# Designing a minibinder for a bacterial ATPase, edit by edit

The target is a putative ATPase from Gammaproteobacteria, and the sequence shown may be one domain of it.

Target: MIARYANADVERISAVTSGVKEIREAIERARQNRNAGRRTILFVDEVHRFNKSQQDAFLPHIEDGTITFIGATTENPSFELNSALLSRARVYLLKSLEYRGY

The binder is a 75-residue minibinder: one strand followed by three helices.

Starting binder: GETIYFIFPLDDEMERAFAKVEAIFSEEQLTELFQKVLEQTKGDPPEAAAYAFFLLEEAAEEAEEEAEKEEESSE

Modelled complex:
Amino acid sequence: MIARYANADVERISAVTSGVKEIREAIERARQNRNAGRRTILFVDEVHRFNKSQQDAFLPHIEDGTITFIGATTENPSFELNSALLSRARVYLLKSLEYRGY
Amino acid sequence: GETIYFIFPLDDEMERAFAKVEAIFSEEQLTELFQKVLEQTKGDPPEAAAYAFFLLEEAAEEAEEEAEKEEESSE
Repeated sequence: MIARYANADVERISAVTSGVKEIREAIERARQNRNAGRRTILFVDEVHRFNKSQQDAFLPHIEDGTITFIGATTENPSFELNSALLSRARVYLLKSLEYRGY
Repeated sequence: GETIYFIFPLDDEMERAFAKVEAIFSEEQLTELFQKVLEQTKGDPPEAAAYAFFLLEEAAEEAEEEAEKEEESSE
């Protein structure tokens, strides 16, 4: 099974249903994964729903390589996300087959 | 369908490497890659995002090595 891309674990957090506790737990698992030689890709769905403090909680761990952060949002990130999060970001606009929204 | 933004905050090394990839490939080409990967994973965003990031990381490393090779071969 090659679903674990480049020896990475992929985890999903939904900003709609998650808070500080879920963020801390994901970062701790990522730290454990890194100690075991594995990368953690952390996909944050509807990332604009996290407030400034929650978005900022990821930054040290992105910068030191503990997590590979991938955010997703249907809102324009320039208006909705912290400039600190965006300053080093690449943003791509896609048509969603994944968000089979209702 | 619905339009979605994928956001990839990068560390210093990957930011520099991705800039080299973007100098070689247009944003339209990179968007098409991400779109194709999303379709191939049957619309599963975490899996699609992870695979696309892995492919871009490999391309960025190749672009960086090619640039160093060009500097070294200047005689």

The binder's strand, residues 3 to 9, lies between two target strands. It forms backbone H-bonds with G71 and T73 on one side and with R90, Y92 and L94 on the other. Around it, the target offers greasy surface (V10, I41, F43, I70), the exposed ring of Y92, and charged residues such as R12, R39, R88 and R90.

Structures and binding outcomes here are all computed; no measured affinity stands behind them. Each variant is compared with the best design so far.

## F8→V and P9→V

Binder residues F8 and P9 both become valine near the end of the strand. The resulting binder is predicted to be a far tighter binder than the best design so far, so both edits are carried forward. V8 keeps its packing on I70 and its backbone H-bond with R90, but not F8's contact with Y92. V9 still packs on I62, F69 and L85, and adds R88 and a backbone H-bond with F69. Proline has no backbone N–H to offer, which may be why that bond is new.

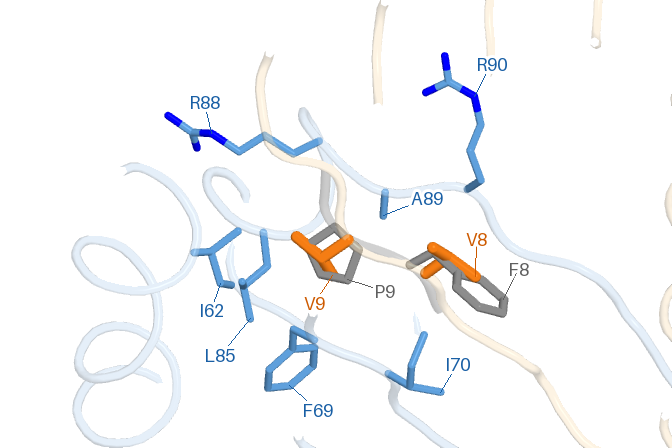
Close-up of F8→V and P9→V with target residues I62, F69, I70, L85, R88, A89 and R90; the old side chains are gray, the new ones orange and the target's residues blue. The close-ups each come from a single predicted structure, whose polar contacts are dashed; the description keeps to bonds found in a majority of the models.

## L30→V and T31→S

Two helix 2 residues near the target's Y92 are trimmed. With these edits introduced, predicted affinity falls, and the best design so far stands. V30 actually packs on Y92, which L30 only approached, while S31 stays merely close to Y92, L93 and L94, as T31 did. The local contacts don't explain the drop.

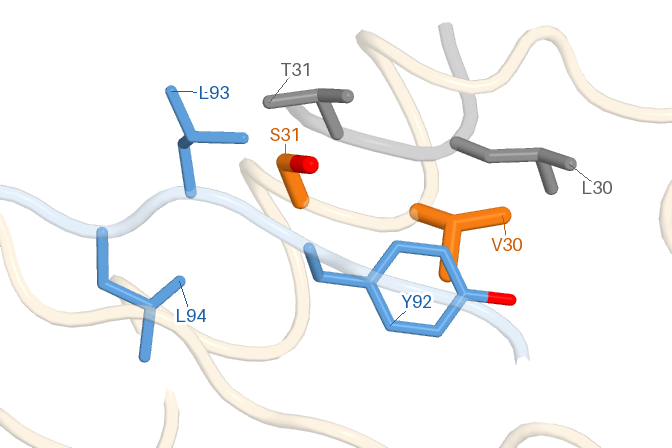
Close-up of L30→V and T31→S with target residues Y92, L93 and L94.

## L30→Q, L38→Q, E39→I and F53→L

Three edits fall on helix 2 and one, F53→L, on helix 3. Together they disfavor binding in the prediction, and none is kept. Q30 gains an H-bond to Y92, Q38 trades L94 for L97, and I39 stays on L97. L53 holds on to Y5 but gives up T68 and I70. The smaller side chain at 53 may fill this greasy patch less well, though four edits came together.

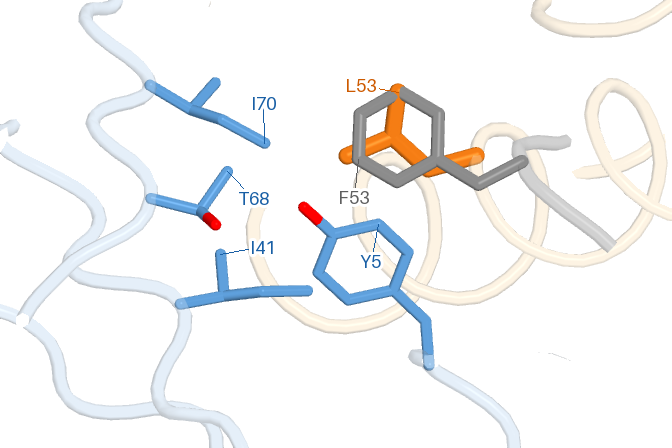
Close-up of F53→L with target residues Y5, I41, T68 and I70.

## E13→K and D44→L

Both edits remove a negative charge from the binder. Predicted affinity after them is reduced, and the best design so far is unchanged. E13 only sat near R39, and K13 has no lasting contact. D44 formed a salt bridge with R12; L44 touches nothing steadily. Losing an acid opposite an arginine is a plausible cause.

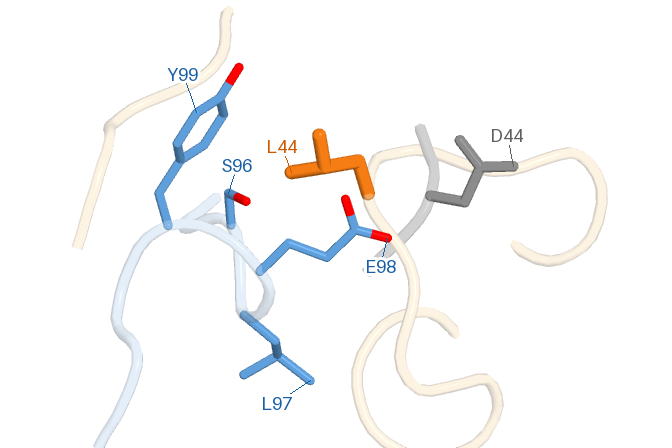
Close-up of D44→L, the old binder laid onto the new pose, with target residues S96, L97, E98 and Y99.

## M14→Q, P45→K and F54→L

One edit falls on helix 1 and two on helix 3. Once they are adopted, the binder is predicted to bind more tightly, and all three are carried forward. Q14 makes an H-bond to T68, where M14 had no steady contact. K45 keeps P45's packing on F43 and adds a salt bridge with D45. L54 packs on A6 and I41, where F54 only skirted M1, I2 and A3. The new pairing of opposite charges at 45 probably helps, but the edits weren't separated.

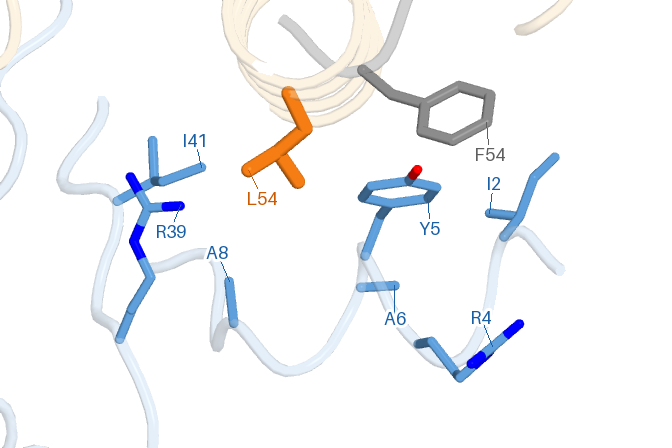
Close-up of F54→L with target residues I2, R4, Y5, A6, A8, R39 and I41.

## F6→Y, I7→F and E27→K

Two edits alter neighboring strand residues; the third reverses a charge on helix 2. Predicted target affinity is lower than the running best, so the edits are dropped. Y6 keeps F6's contacts with A72, L94 and Y92. F7 loses P77 but reaches V47 and F69, and K27 gains an H-bond to the backbone of V91. Meanwhile I4, Y5 and V8 each lose a packing contact, perhaps because the bulkier ring at 7 disturbs the strand.

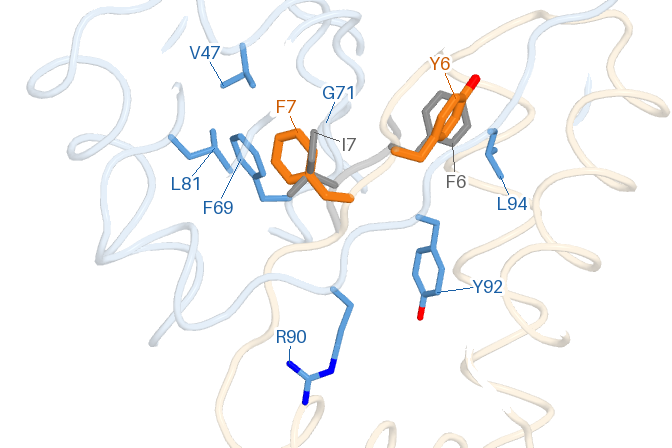
Close-up of F6→Y and I7→F with target residues V47, F69, G71, L81, R90, Y92 and L94.

## Y5→D, L30→Y, D44→L and E62→D

These edits span the strand, helix 2, a loop and helix 3. The result is predicted to be a far looser binder than the best design so far, which remains in place. D5 keeps the backbone H-bond with T73 but packs only on P77 and V91, abandoning T73, T74, E75, N76 and L93. Y30 still packs on Y92, L44 finds Y99, and residue 62 has no steady contact either way. A small charged group is likely a poor substitute for the tyrosine ring.

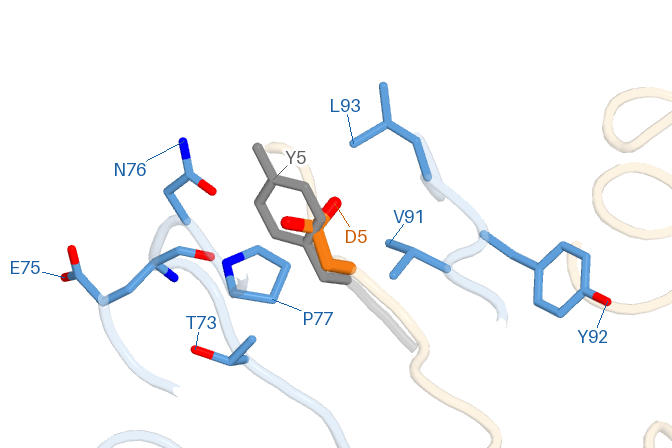
Close-up of Y5→D with target residues T73, E75, N76, P77, V91, Y92 and L93.

## E22→Q, A49→S, A50→V and Y51→F

One helix 1 residue and three adjacent helix 3 residues change. With them introduced, predicted affinity falls sharply, and nothing is kept. Before, E22 formed a salt bridge with R90, A49 packed on F43 and I70, A50 on V10 and I41, and Y51 on I2. The new complex can't be modelled reliably, so there are no new contacts to compare and no way to single out an edit.

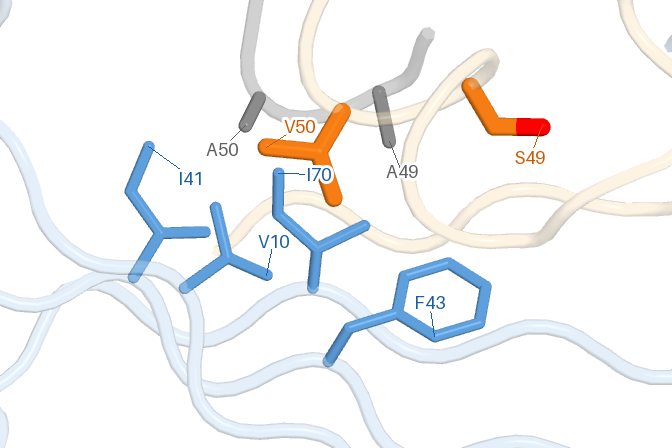
Close-up of A49→S and A50→V with target residues V10, I41, F43 and I70.

## I4→S and F18→S

Two greasy binder residues become serine. Together they strongly disfavor binding in the prediction, and the best design so far stays. I4 packed on A72 and L94 and shared a backbone H-bond with L94; F18 sat close to R90 and Y92. Again the model gives no dependable arrangement of the complex. Small polar serines probably cost greasy contact.

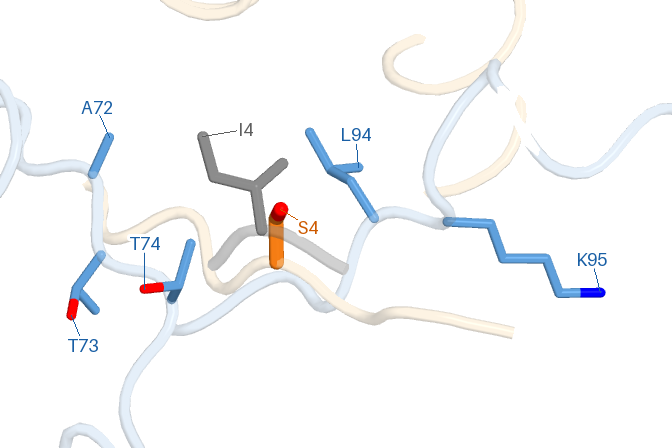
Close-up of I4→S with target residues A72, T73, T74, L94 and K95.

## E2→H and E61→H

Two glutamates, one at each end of the binder, become histidine. Predicted affinity is reduced, and neither edit is kept. H2 retains the backbone H-bond with S96, and residue 61 has no steady contact before or after. The contacts leave this decline unexplained.

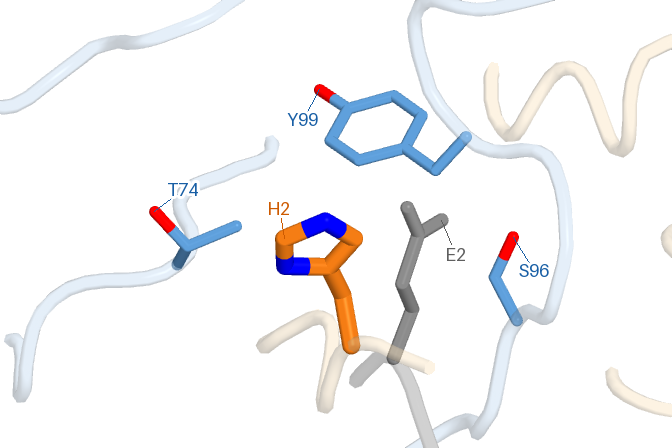
Close-up of E2→H with target residues T74, S96 and Y99.

## T3→H, I4→L, L38→Y and P46→A

Two strand residues change, along with one on each of helices 2 and 3. Adopting them gives a binder predicted to bind more tightly, and all four are carried forward. H3 packs on L93, which T3 only neared. L4 keeps the backbone H-bond with L94 but loses I4's packing on A72 and L94. Y38 packs on L94, S96 and L97, where L38 made only loose contact, and A46 still covers R12 and F43. Tyrosine's larger surface at 38 may contribute.

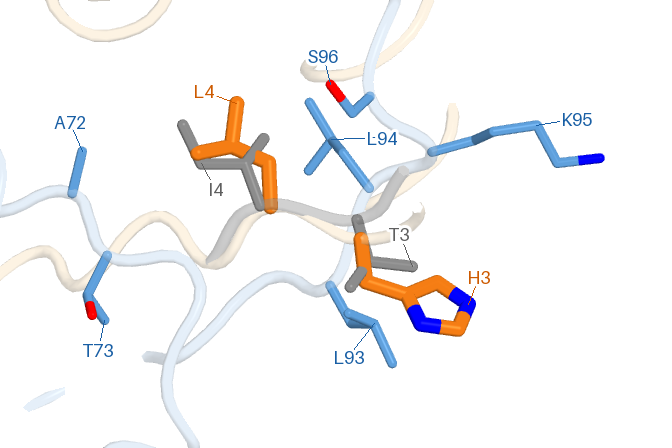
Close-up of T3→H and I4→L with target residues A72, T73, L93, L94, K95 and S96.

## L10→E and D11→Q

Both edits sit in the loop after the strand. Predicted affinity is far lower than the running best, and the edits are discarded. L10 had backbone H-bonds with R88 and packed on R90; E10 only hovers near I62 and R88. Residue 11 stays close without a firm contact, and Q14 loses its H-bond to T68. The lost backbone bonding is the likeliest reason.

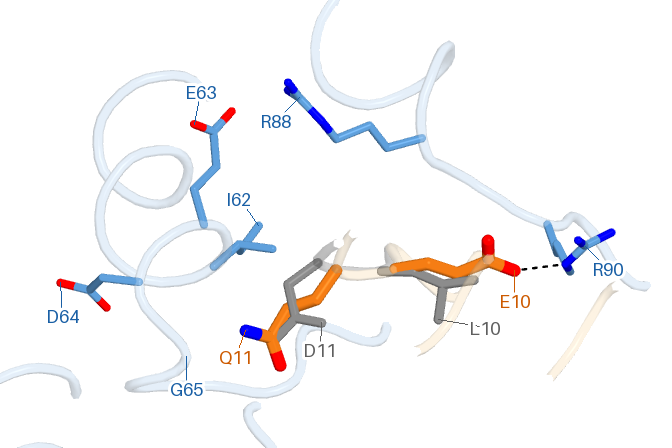
Close-up of L10→E and D11→Q with target residues I62, E63, D64, G65, R88 and R90.

## G1→S, D11→N and L30→V

Two loop residues change, and valine is tried again at 30. The result is predicted to be a tighter binder than the best design so far, and all three edits are carried forward. S1 packs on T74, and V30 stays on Y92 as L30 did. D11 merely sat near I62 and E63; N11 packs on both, and its side chain forms H-bonds to their backbone. Neutral asparagine probably suits the acidic E63 better than aspartate.

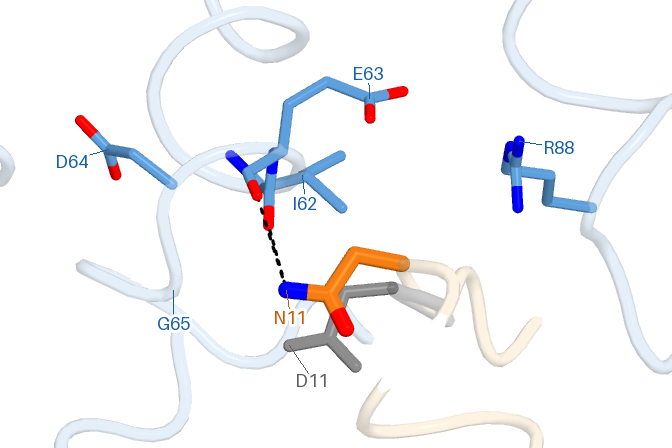
Close-up of D11→N with target residues I62, E63, D64, G65 and R88.

## L4→I, Y5→L, F6→M and E15→R

Three strand residues swap for other greasy ones, and a helix 1 charge is reversed. With these edits, predicted affinity holds about steady, so the best design so far is retained. I4 matches L4's contacts. L5 keeps T73, P77, V91 and L93 but drops T74, E75 and N76. M6 swaps F43 and A72 for I70. R15 gives up a salt bridge and sits by the like-charged R90. Preserved greasy packing may offset that cost.

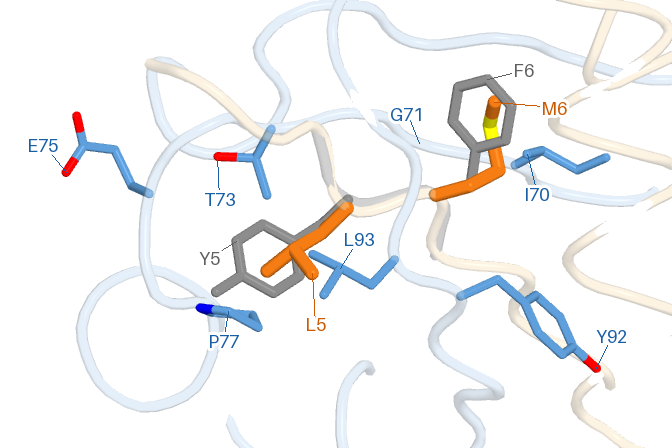
Close-up of Y5→L and F6→M with target residues I70, G71, T73, E75, P77, Y92 and L93.

## E2→L and Y38→R

A loop residue and a helix 2 residue change. The pair disfavors binding in the prediction, and neither is kept. L2 loses E2's backbone H-bond with S96. R38 still packs on L94 and L97 but leaves S96, and its side-chain H-bond moves from the backbone of L97 to that of K95. Placing a positive charge near K95 may be unfavorable.

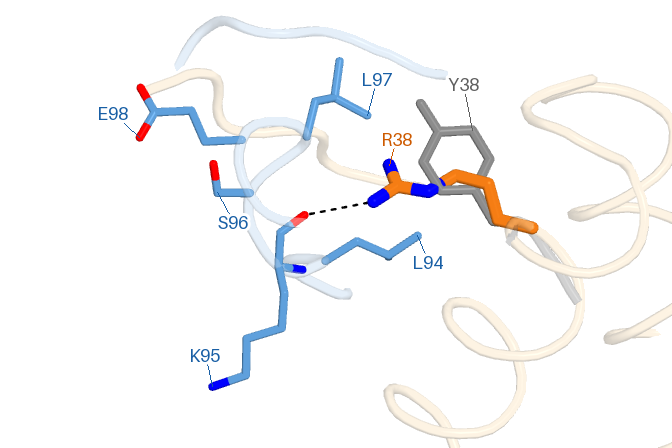
Close-up of Y38→R with target residues L94, K95, S96, L97 and E98.

## Y38→Q, K45→Y, A50→L and L54→M

One helix 2 residue and three helix 3 residues change. Predicted affinity after these edits is greatly reduced, and the best design so far stays. Q38 keeps only L97. Y45 still packs on F43 but loses K45's salt bridges with D45 and E98. L50 adds Y5 to V10 and I41, while M54 lets go of A8 and I41. The missing charge pairs are one likely cause among several.

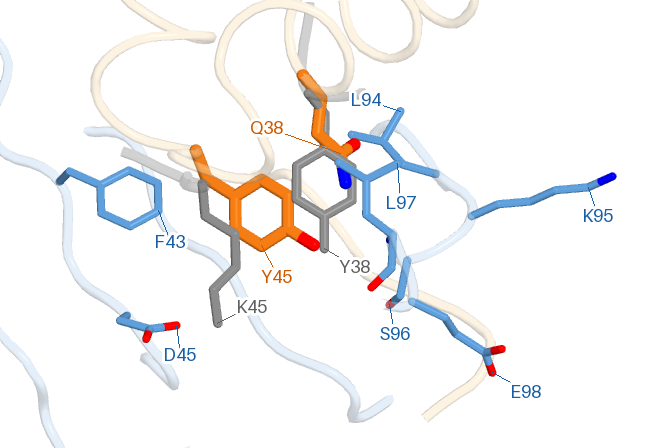
Close-up of Y38→Q and K45→Y with target residues F43, D45, L94, K95, S96, L97 and E98.

## D12→P, K45→F and L54→R

One edit is on helix 1, two are on helix 3. Once they are adopted, the binder is predicted to bind far more loosely, so they are dropped. P12 loses D12's salt bridge with R88. F45 packs on F43, A72 and L94 but can't pair with D45 or E98. R54 exchanges A8 and I41 for Y5. Lost charge pairing probably outweighs the extra greasy contact.

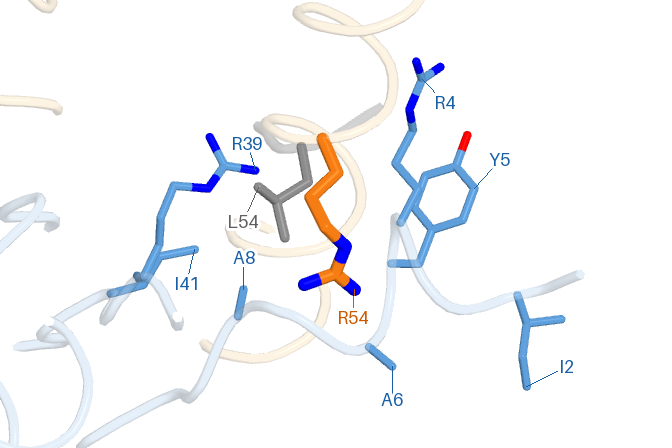
Close-up of L54→R with target residues I2, R4, Y5, A6, A8, R39 and I41.

## L10→Q, G43→P and K45→N

Two loop residues and one helix 3 residue change. Predicted target affinity is much lower than the running best, and none of the edits is kept. Q10 loses the backbone H-bond with R88, P43 has no steady contact, and N45 keeps F43 but neither salt bridge. Neutral asparagine can't replace lysine's charge, a probable part of the loss.

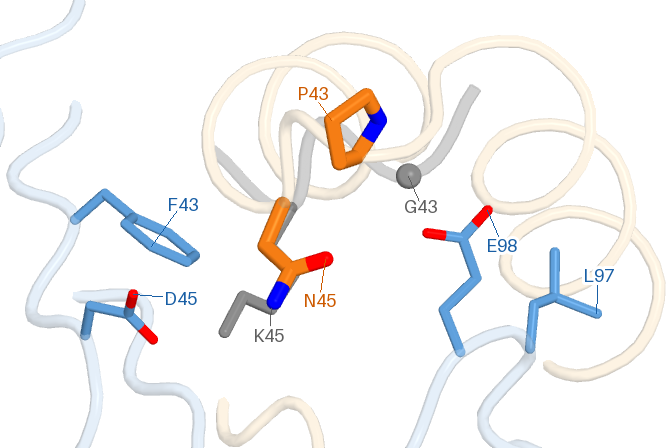
Close-up of G43→P and K45→N with target residues F43, D45, L97 and E98.

## The best design overall

The best design is the one that took on G1→S, D11→N and L30→V, on top of the edits carried forward earlier. It is predicted to bind far more tightly than the starting binder.

Final binder: SEHLYFIVVLNDEQERAFAKVEAIFSEEQVTELFQKVYEQTKGDKAEAAAYAFLLLEEAAEEAEEEAEKEEESSE

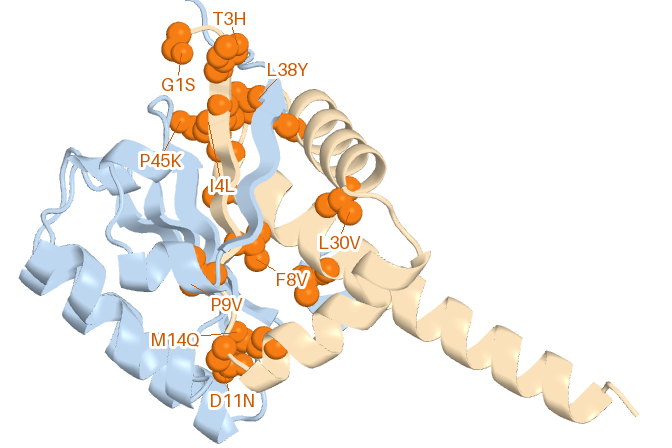
The whole final complex, with the target pale blue, the binder pale orange and the side chains that differ from the start shown as orange spheres.

## What this target wants from a binder

The predictions favor a strand that bonds along its backbone to both neighboring target strands, with greasy side chains at 4 to 9. Leucine and isoleucine both look workable at 4, while serine appeared only in a much weaker variant. Position 5 favors a broad greasy or aromatic residue over aspartate. Leucine at 10 is worth keeping: glutamate and glutamine each coincided with lost backbone bonding and a large predicted drop.

Around the strand, charge matters. Lysine at 45 reaches D45 and E98; tyrosine, phenylalanine and asparagine all kept the contact with F43 but lost those salt bridges, always in much weaker variants. Acids at 12, 22 and 44 face target arginines and are best left alone. Asparagine at 11 suits the edge by I62 and E63, tyrosine at 38 suits L94 to L97, and leucine at 54 suits A8 and I41.

Most of these edits were tested in groups, so the lessons are leads, not isolated effects. Valine at 30 shows why: it appeared in both a weaker and a stronger variant. The main things to avoid are polar or charged groups in the greasy strand, and greasy replacements where a salt bridge already stands.